Fitting an antibody to an FeS cluster biogenesis protein

How can an antibody cover oily side chains while also satisfying the charged groups beside them? That is the problem posed by this site on an FeS cluster biogenesis domain-containing protein from Chloroflexota, where leucine, isoleucine and aromatic rings share a surface with arginine and glutamate.

The target sequence, which may be one domain of the protein: MNLTVTDIAQQRLSSLIGERAAETGQAIRVFIAEGGCGCSGPRFGMGLDEAREDDAVMEFGVLKFVVDPASAPVLSDASIDYIEDVMQQGFQITAPNAQSGGGGCACGGGAH

The starting antibody, as heavy and light variable domains: VH: QVQLQQPGAELVKPGASVKLSCKASGYVFIFLIIHWVKQRPGHGLEWIGEIVIQFELPNYNEKIQKKATLTADKSSSTAFMQLSSLTSEDSAVYYCAREFFWYALAVWGAGTTVTVSS VL: DILLTQSPAILSVSPGERVSFSCRASQSVTNWLHWYQQRTNGSPRLLIKYATTLQSGIPSRFSGSGSGTDFTLSINSVESEDIANYYCQQGDGGTLTFGSGTKLEIK

Co-folded model of the target and the binder:
């Protein structure tokens, strides 16, 4: 599991949740989001959660990220960025290995 | 381009709650970062908080009395702010706004005027 | 929290004049300072982002300068449609704050 979180994304996430995470010991769980499939492929989410013993754990300063074992292959080599582009602004999660799951995508069964 | 639609007015009684909506269109909803801003008549702008829709994770202004609960409904592309235990000091216009990058609030709703009448 | 102090509270100028709005931060915000216009009964409108970058669709008579703690919004030739309140804003450290605003009046 080799997650990349860009410096600017780390800064923006720390401003959002760093105080809460530091106080509670909670981690940021990265997961495959429901309902967001279609032309753009699966969608990804993040939320606060407690780390489990079988999670993949990655630390970036005060931020701790966790990925469950079932999601780890899909999220392998994923990157989290915080960008401003003509067509796209805000947090972006890119997962190069997610396209192998297109046929089994929970978000867009109808699109396949 | 993104558009944020808010109802124009809400009339509520003291002590009640109200749930304000902010319906987004023109962008993928889960990628939005939505901020809420209060403006009392004759006053400046006061930040209430933000919600990163993808995380369903709010962040609130800790310097003000906590009255707001920020949520979102992905199926309707709508962000919500519930205000509780309303008093006359809560009579204000409440804006939702979309952050483009690093707290720059590039798109604003028209605002909802909340009137708390005794 | 980072306090933003705007001065003066009211600017009164003639059409066609150059006007400048001041915003001072209580600590450095580097260049993460934004300017908004709010006309009477209107929503705030982003004019300048990141201290100096003109937002798409904003007339070129608007410009921003400064970094760190001292920031300026300028209108090089004021028009009647510029009658409004002007606010600076930052979000460094995760809590957004707005300045108290400067009202622009046209004589």
């Amino acid at each position: 599991m080799n997650l990349t979180v860009t410096d600017i994304a780390q800064q923006r996430l720390s401003s959002l949740i760093g105080e809460r995470a530091a106080e509670t010991g909670q981690a940021i769980r990265v997961f495959i989001a429901e309902g967001g499939c279609g032309c753009s492929g699966p969608r990804f989410g993040m939320g606060l959660d407690e780390a489990r013993e079988d999670d993949a754990v990655m630390e970036f300063g005060v931020l701790k990220f966790v990925v469950d074992p079932a999601s780890a292959p899909v999220l392998s080599d994923a990157s989290i960025d915080y960008i401003e582009d003509v067509m796209q602004q805000g947090f972006q999660i890119t997962a190069p290995n997610a396209q192998s799951g297109g046929g089994g995508c929970a978000c867009g069964g109808g699109a396949h | 381009q993104v558009q944020l639609q808010q109802p124009g007015a809400e009339l509520v009684k003291p002590g009640a709650s109200v749930k304000l909506s902010c319906k987004a269109s023109g962008y993928v909803f889960i990628f939005l970062i939505i901020h809420w801003v209060k403006q009392r008549p004759g006053h400046g702008l006061e930040w209430i908080g933000e919600i990163v829709i993808q995380f369903e994770l709010p962040n609130y202004n800790e310097k003000i009395q906590k009255k707001a609960t920020l949520t979102a409904d992905k199926s309707s592309s709508t962000a919500f702010m519930q205000l509780s235990s309303l008093t006359s000091e809560d009579s204000a216009v409440y804006y939702c706004a979309r952050e483009f990058f690093w707290y720059a609030l590039a798109v604003w709703g028209a605002g909802t005027t909340v009137t708390v009448s005794s | 929290d980072i306090l933003l102090t705007q001065s003066p509270a009211i600017l009164s100028v003639s059409p066609g004049e150059r006007v400048s709005f001041s915003c001072r931060a209580s600590q450095s915000v580097t260049n993460w300072l934004h300017w908004y216009q709010q006309r009477t009964n209107g929503s705030p409108r982003l004019l300048i982002k990141y201290a100096t970058t003109l937002q798409s669709g904003i007339p070129s008579r608007f410009s921003g300068s400064g970094s760190g703690t001292d920031f300026t919004l300028s209108i090089n030739s004021v028009e009647s449609e510029d009658i409004a309140n002007y606010y600076c804003q930052q979000g460094d450290g995760g809590t957004l704050t707005f300045g108290s605003g400067t009202k622009l009046e046209i004589k």

All structures here, and all verdicts on whether an edit improves, impairs or maintains binding, come from computation rather than measurement. Numbering is sequential along each chain, and antibody residues are marked heavy or light.

In the starting model, the heavy chain's second binding loop, CDR-H2, lies against target L13, L16, M46 and L48. Its third, CDR-H3, meets the region around target R12 and Y82, while the light chain reaches target E84. Each step edits the best design so far and is compared with it.

Problem: What happens with heavy W to F at position 102?

Solution: Predicted affinity falls. Heavy W102, in CDR-H3, rests against target Q11, R12 and Y82 and makes a backbone hydrogen bond to Y82. Phenylalanine is aromatic but smaller, so it probably covers this surface less well. The variant cannot be placed reliably on the target, leaving its contacts unknown.

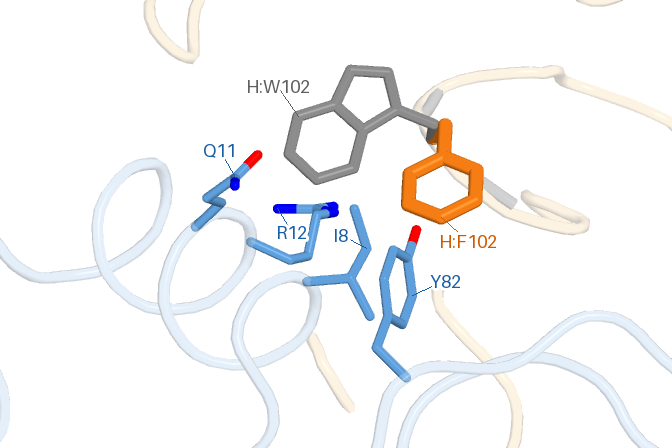
Heavy W to F at position 102, with the old side chain gray, the new one orange, and target I8, Q11, R12 and Y82 blue. These views use one predicted model apiece and draw its polar contacts as dashes; some don't hold up in repeat predictions, and the text doesn't count them.

Problem: What comes of heavy L to G at position 32 with heavy Y to R at position 103?

Solution: The pair is predicted to weaken binding greatly. Heavy L32, in CDR-H1, has no lasting target contact, whereas heavy Y103, in CDR-H3, lies against target R12 and hydrogen bonds to R12 and S15. No dependable complex emerges. Arginine may repel target R12 and glycine may loosen its loop, but this step cannot separate the two.

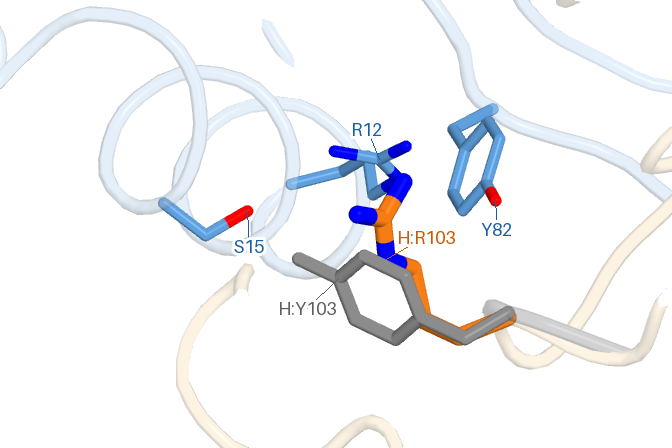
Heavy Y to R at position 103, beside target R12, S15 and Y82.

Problem: How does heavy W to F at position 102 fare alongside light W to R at position 32?

Solution: Predicted affinity falls steeply. Light W32, in CDR-L1, has no consistent contact to lose, yet the pair does worse than the heavy edit alone. With the variant's placement uncertain, the contacts do not explain the difference.

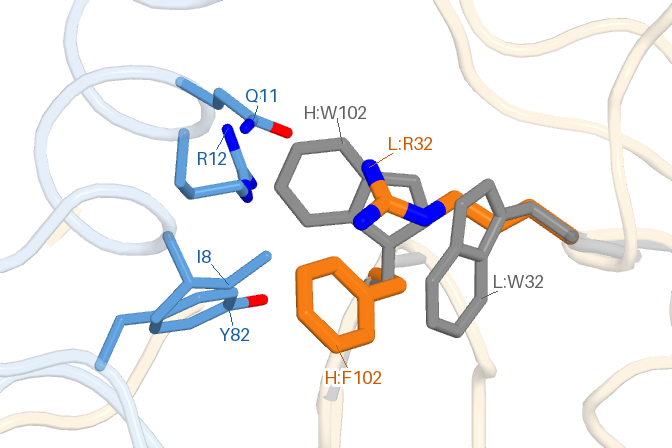
Heavy W to F at position 102 and light W to R at position 32, with target I8, Q11, R12 and Y82.

Problem: What does heavy F to N at position 101 do?

Solution: It is expected to reduce affinity sharply. The ring of heavy F101, in CDR-H3, nestles against target I8, Y82, I83 and E84. Small, polar asparagine is probably a poor substitute for that broad nonpolar face, though its own contacts are unresolved.

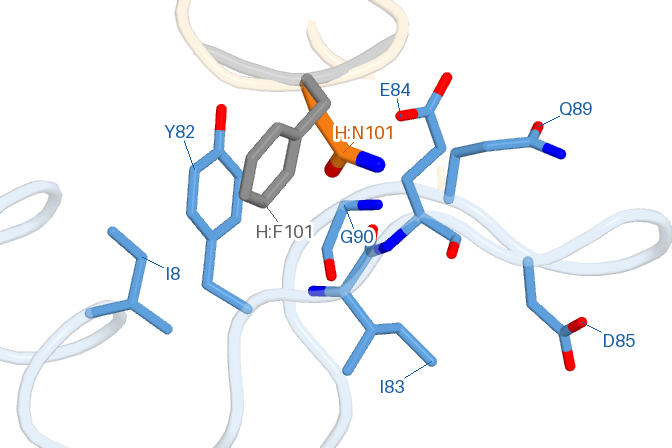
Heavy F to N at position 101, near target I8, Y82, I83 and E84.

Problem: And heavy F to L at position 101?

Solution: This is predicted to be harmful, though less so than asparagine. The new arrangement is uncertain, but the comparison suggests that oily character supplies part of what target I8 and Y82 need, and a flat ring supplies more.

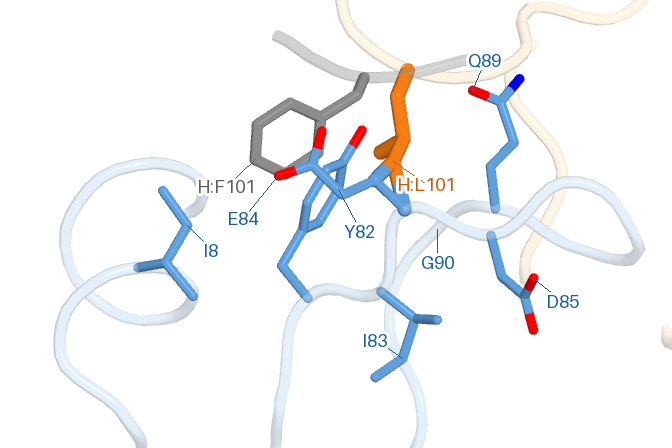
Heavy F to L at position 101, near target I8, Y82, I83 and E84.

Problem: What is the effect of heavy Y to R at position 103 alone?

Solution: It is predicted to weaken binding. A neutral ring against target R12 becomes a like charge, so repulsion is plausible, although no reliable structure shows it. The loss is milder than when heavy L to G at position 32 accompanies it, suggesting that glycine adds its own cost.

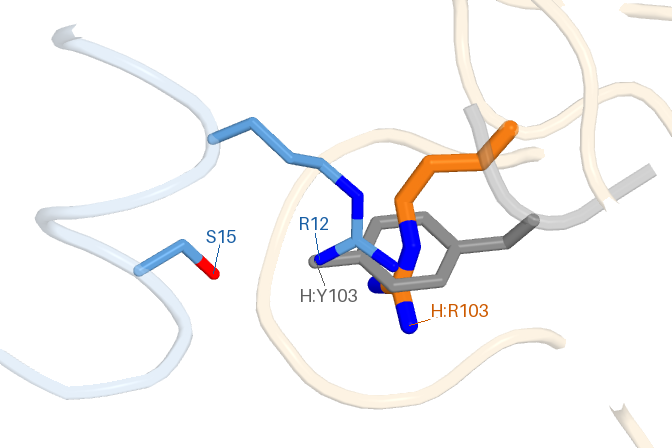
Heavy Y to R at position 103, beside target R12 and S15.

Problem: What is the effect of light W to R at position 32 alone?

Solution: It is expected to enhance affinity greatly, and it is carried forward in the best design so far. Where tryptophan has no regular partner, arginine just grazes target Q11.

The larger changes lie elsewhere. Heavy F31 gains contact with target M46 and F91, and heavy I33 with target L16. Meanwhile heavy F55 leaves target L16, and heavy Y27 and R98 lose their hydrogen bonds to target Q89. The gain may come from CDR-H1 settling onto the oily patch, since the arginine's own contact hardly explains it. The same edit fares badly alongside phenylalanine at heavy position 102, so its benefit appears to depend on heavy W102.

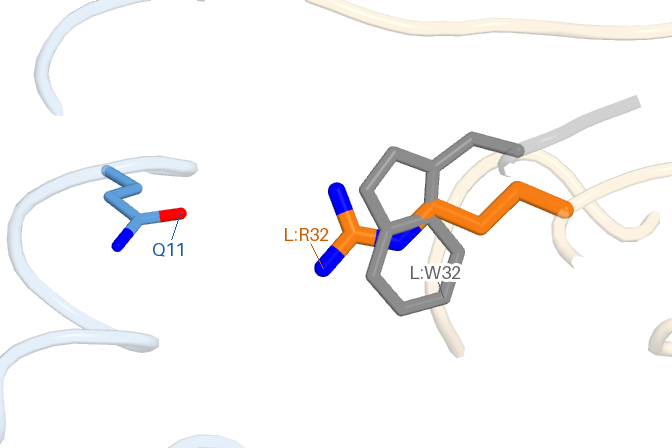
Light W to R at position 32, beside target Q11.

Problem: With light R32 in place, how does heavy Y to R at position 103 fare?

Solution: Predicted affinity falls a long way. In this background heavy Y103 still leans on target R12 and hydrogen bonds to it. The variant has no trustworthy placement, and like charges remain a likely cause.

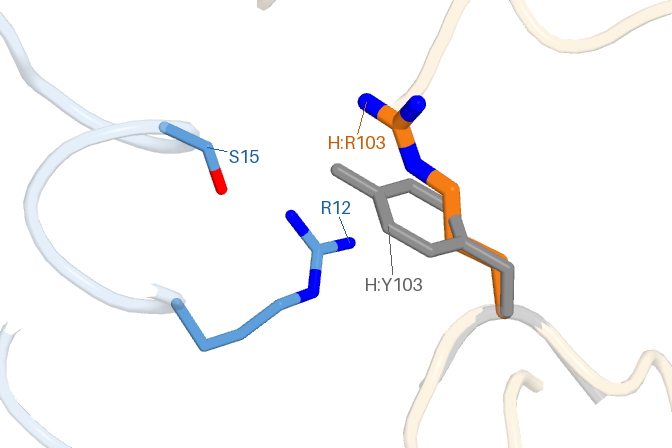
Heavy Y to R at position 103, with target R12 and S15.

Problem: What follows from heavy L to F at position 57 with heavy F to G at position 101?

Solution: Together they are predicted to be very harmful. Heavy L57, in CDR-H2, touches target I17 and L48, where a ring might be crowded. Glycine removes the whole side chain facing target I8 and Y82. The new contacts are unknown, and either edit could contribute.

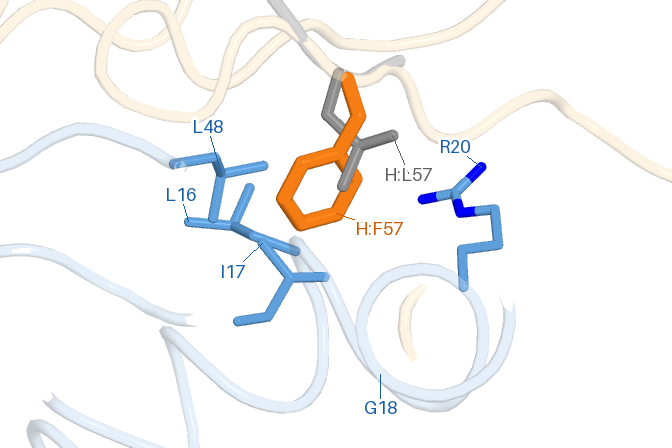
Heavy L to F at position 57, near target L16, I17, R20 and L48.

Problem: What if heavy L to F at position 57 accompanies heavy Y to R at position 103?

Solution: This is expected to reduce affinity severely. The edits alter the partners of target I17 and L48 and of target R12, and no clear binding geometry results. The arginine edit does comparable damage alone, so little is learned about the phenylalanine.

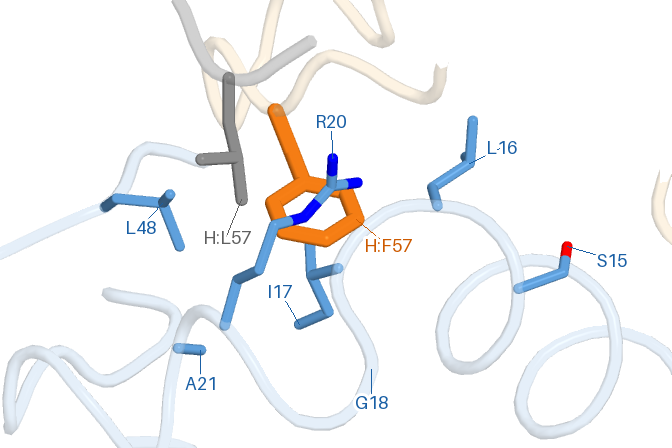
Heavy L to F at position 57, with target I17, R20, A21 and L48.

Problem: How does heavy F to G at position 101 combine with light G to A at position 94?

Solution: The combination is predicted to weaken binding markedly. Light G94, in CDR-L3, only brushes target S15. The variant's contacts are unsettled, but an added methyl group there evidently does not offset losing the ring against target I8 and Y82.

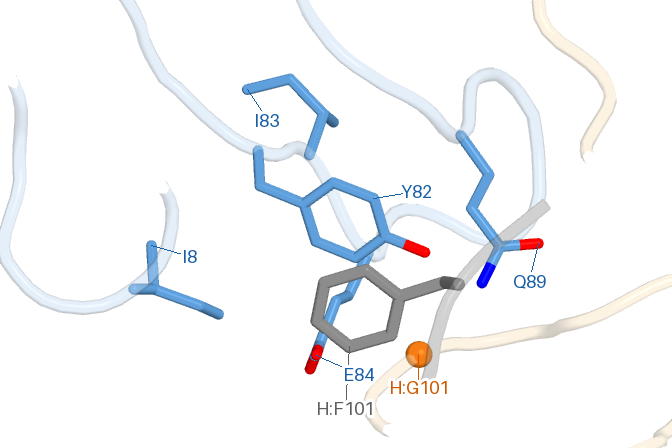
Heavy F to G at position 101, near target I8, Y82, E84 and Q89.

Problem: What does heavy F to G at position 101 do by itself?

Solution: Predicted affinity falls sharply, so this edit could account for both paired results that include it. The model finds no convincing fit. Glycine presumably leaves a gap against target I8, Y82, I83 and E84, and may also make CDR-H3 floppier.

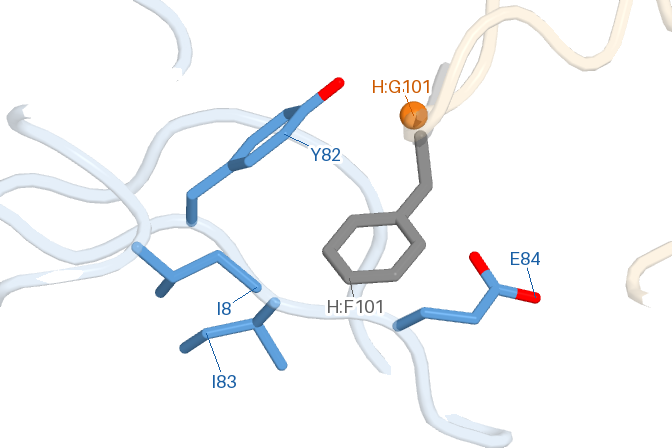
Heavy F to G at position 101, with target I8, Y82, I83 and E84.

Problem: What about heavy F to H at position 31 with heavy I to T at position 33?

Solution: The pair is expected to reduce affinity greatly. Heavy F31 now covers target L13, L16, M46 and F91, and heavy I33 also meets target L16. The more polar histidine and threonine probably suit this oily patch poorly, but their placement is uncertain and neither is tested alone.

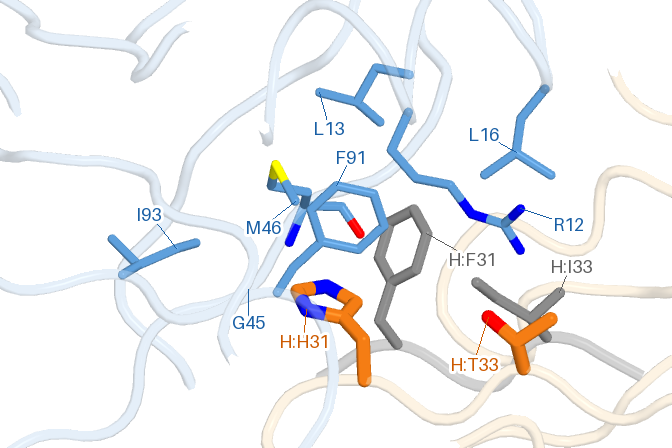
Heavy F to H at position 31 and I to T at position 33, near target L13, L16, M46 and F91.

Problem: What results from heavy E to I at position 50 with heavy F to V at position 101?

Solution: This step is predicted to be strongly harmful. Heavy E50, in CDR-H2, forms a salt bridge with target R12 that uncharged isoleucine cannot make. Valine offers much less surface than the ring it replaces. Both losses may matter, though no firm structure confirms either.

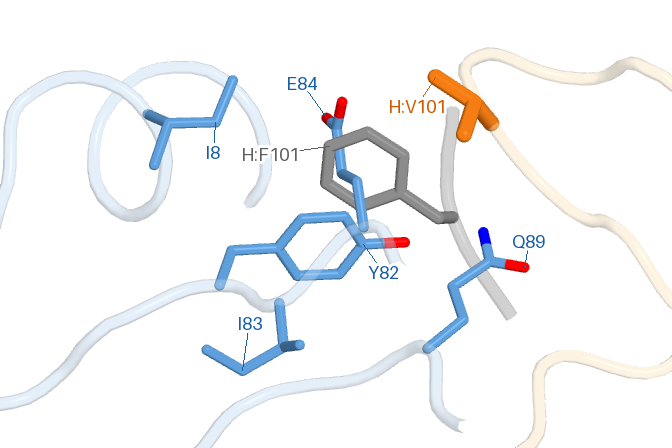
Heavy F to V at position 101, near target I8, Y82, I83 and E84.

Problem: How does the design respond to heavy F to Y at position 55 with heavy F to P at position 101?

Solution: Its predicted affinity falls drastically. Heavy F55, in CDR-H2, sits among target L13, I17, I28, M46, G47 and L48, where an added hydroxyl could be costly to bury. Proline removes an aromatic face and constrains the CDR-H3 backbone. The new geometry is unclear, as is each edit's share of the loss.

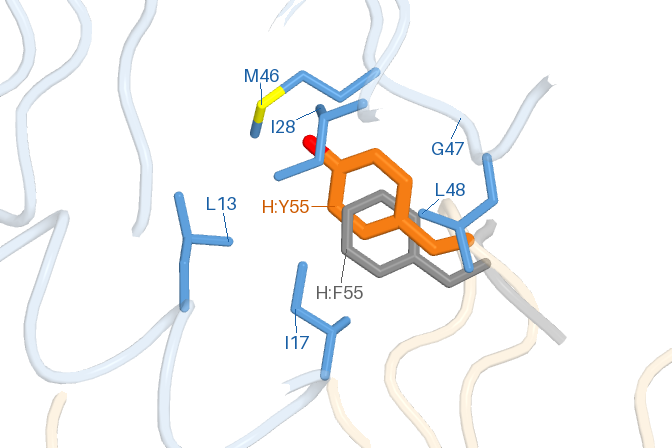
Heavy F to Y at position 55, among target L13, I17, I28, M46 and L48.

Problem: What happens with heavy Q to L at position 54 and heavy F to L at position 101?

Solution: They are predicted to weaken binding substantially. Heavy Q54, in CDR-H2, only skims target M46 and G47. Whether leucine gains anything there cannot be read from the uncertain model. Losing heavy F101, already costly alone in the starting design, probably contributes.

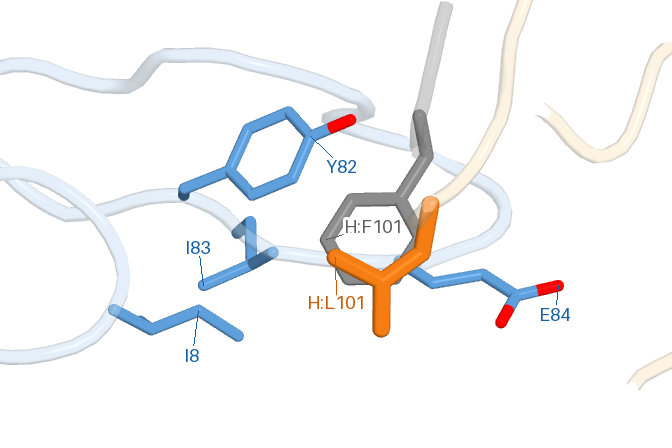
Heavy F to L at position 101, with target I8, Y82, I83 and E84.

Problem: What comes of heavy Y to N at position 27 with heavy V to T at position 28?

Solution: Predicted affinity rises, and both edits join the best design so far. By this stage heavy Y27 has no persistent target contact, and heavy V28 only glances off target R43. Neither replacement holds on to the target. Polar side chains may suit this edge of CDR-H1, but the contacts do not explain the gain, and neither edit can be credited alone.

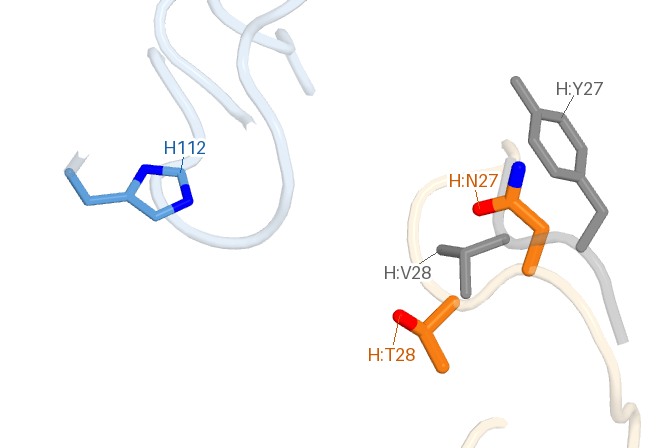
Heavy Y to N at position 27 and V to T at position 28, with target H112.

Problem: What comes of heavy L to K at position 57 with heavy Y to F at position 103?

Solution: The pair is expected to reduce affinity steeply. Heavy L57 lies against target I17, R20 and L48, so lysine would bring positive charge near both oily groups and an arginine. Phenylalanine keeps a ring for target R12 but lacks tyrosine's hydrogen bonding hydroxyl. Without a reliable complex or separate tests, either explanation remains possible.

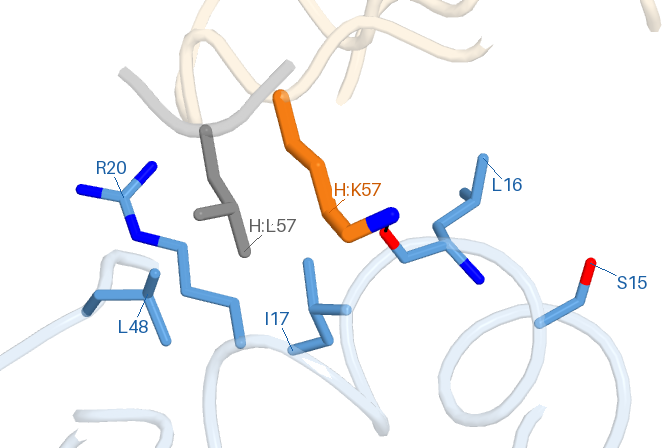
Heavy L to K at position 57, near target L16, I17, R20 and L48.

The best design overall carries light W to R at position 32, heavy Y to N at position 27 and heavy V to T at position 28. Its predicted binding is far better than that of the start, with moderate confidence in the modelled interface.

Its sequence: VH: QVQLQQPGAELVKPGASVKLSCKASGNTFIFLIIHWVKQRPGHGLEWIGEIVIQFELPNYNEKIQKKATLTADKSSSTAFMQLSSLTSEDSAVYYCAREFFWYALAVWGAGTTVTVSS VL: DILLTQSPAILSVSPGERVSFSCRASQSVTNRLHWYQQRTNGSPRLLIKYATTLQSGIPSRFSGSGSGTDFTLSINSVESEDIANYYCQQGDGGTLTFGSGTKLEIK

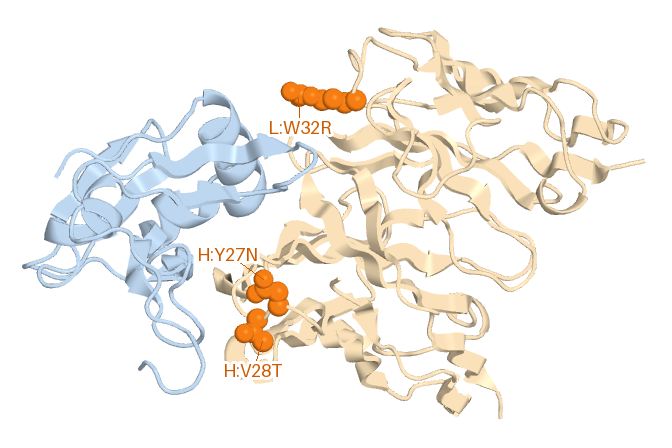
The whole final complex, with the target pale blue, the antibody pale orange and the side chains that differ from the start as orange spheres.

What, then, does this target want from a binder? The predictions favor large aromatic side chains in CDR-H3: heavy F101 against target I8 and Y82 through E84, heavy W102 against target I8, Q11, R12 and Y82, and heavy Y103 against target R12. Single edits support each of these choices.

They also favor nonpolar cover from heavy F31, I33, V52, F55 and L57 over the patch around target L13, L16, I17, M46 and L48. Opposite charges complete the fit, with heavy E50 and E99 pairing with target R12, and light K49 with target E84. These preferences rest on modelled contacts and, for some, paired edits, so they are less certain.

The predictions argue against shrinking the CDR-H3 rings or facing target R12 with a positive charge, and more tentatively against putting polar groups on the oily patch. They favor keeping that core and editing its margins, with arginine at light position 32 and small polar residues together at heavy positions 27 and 28.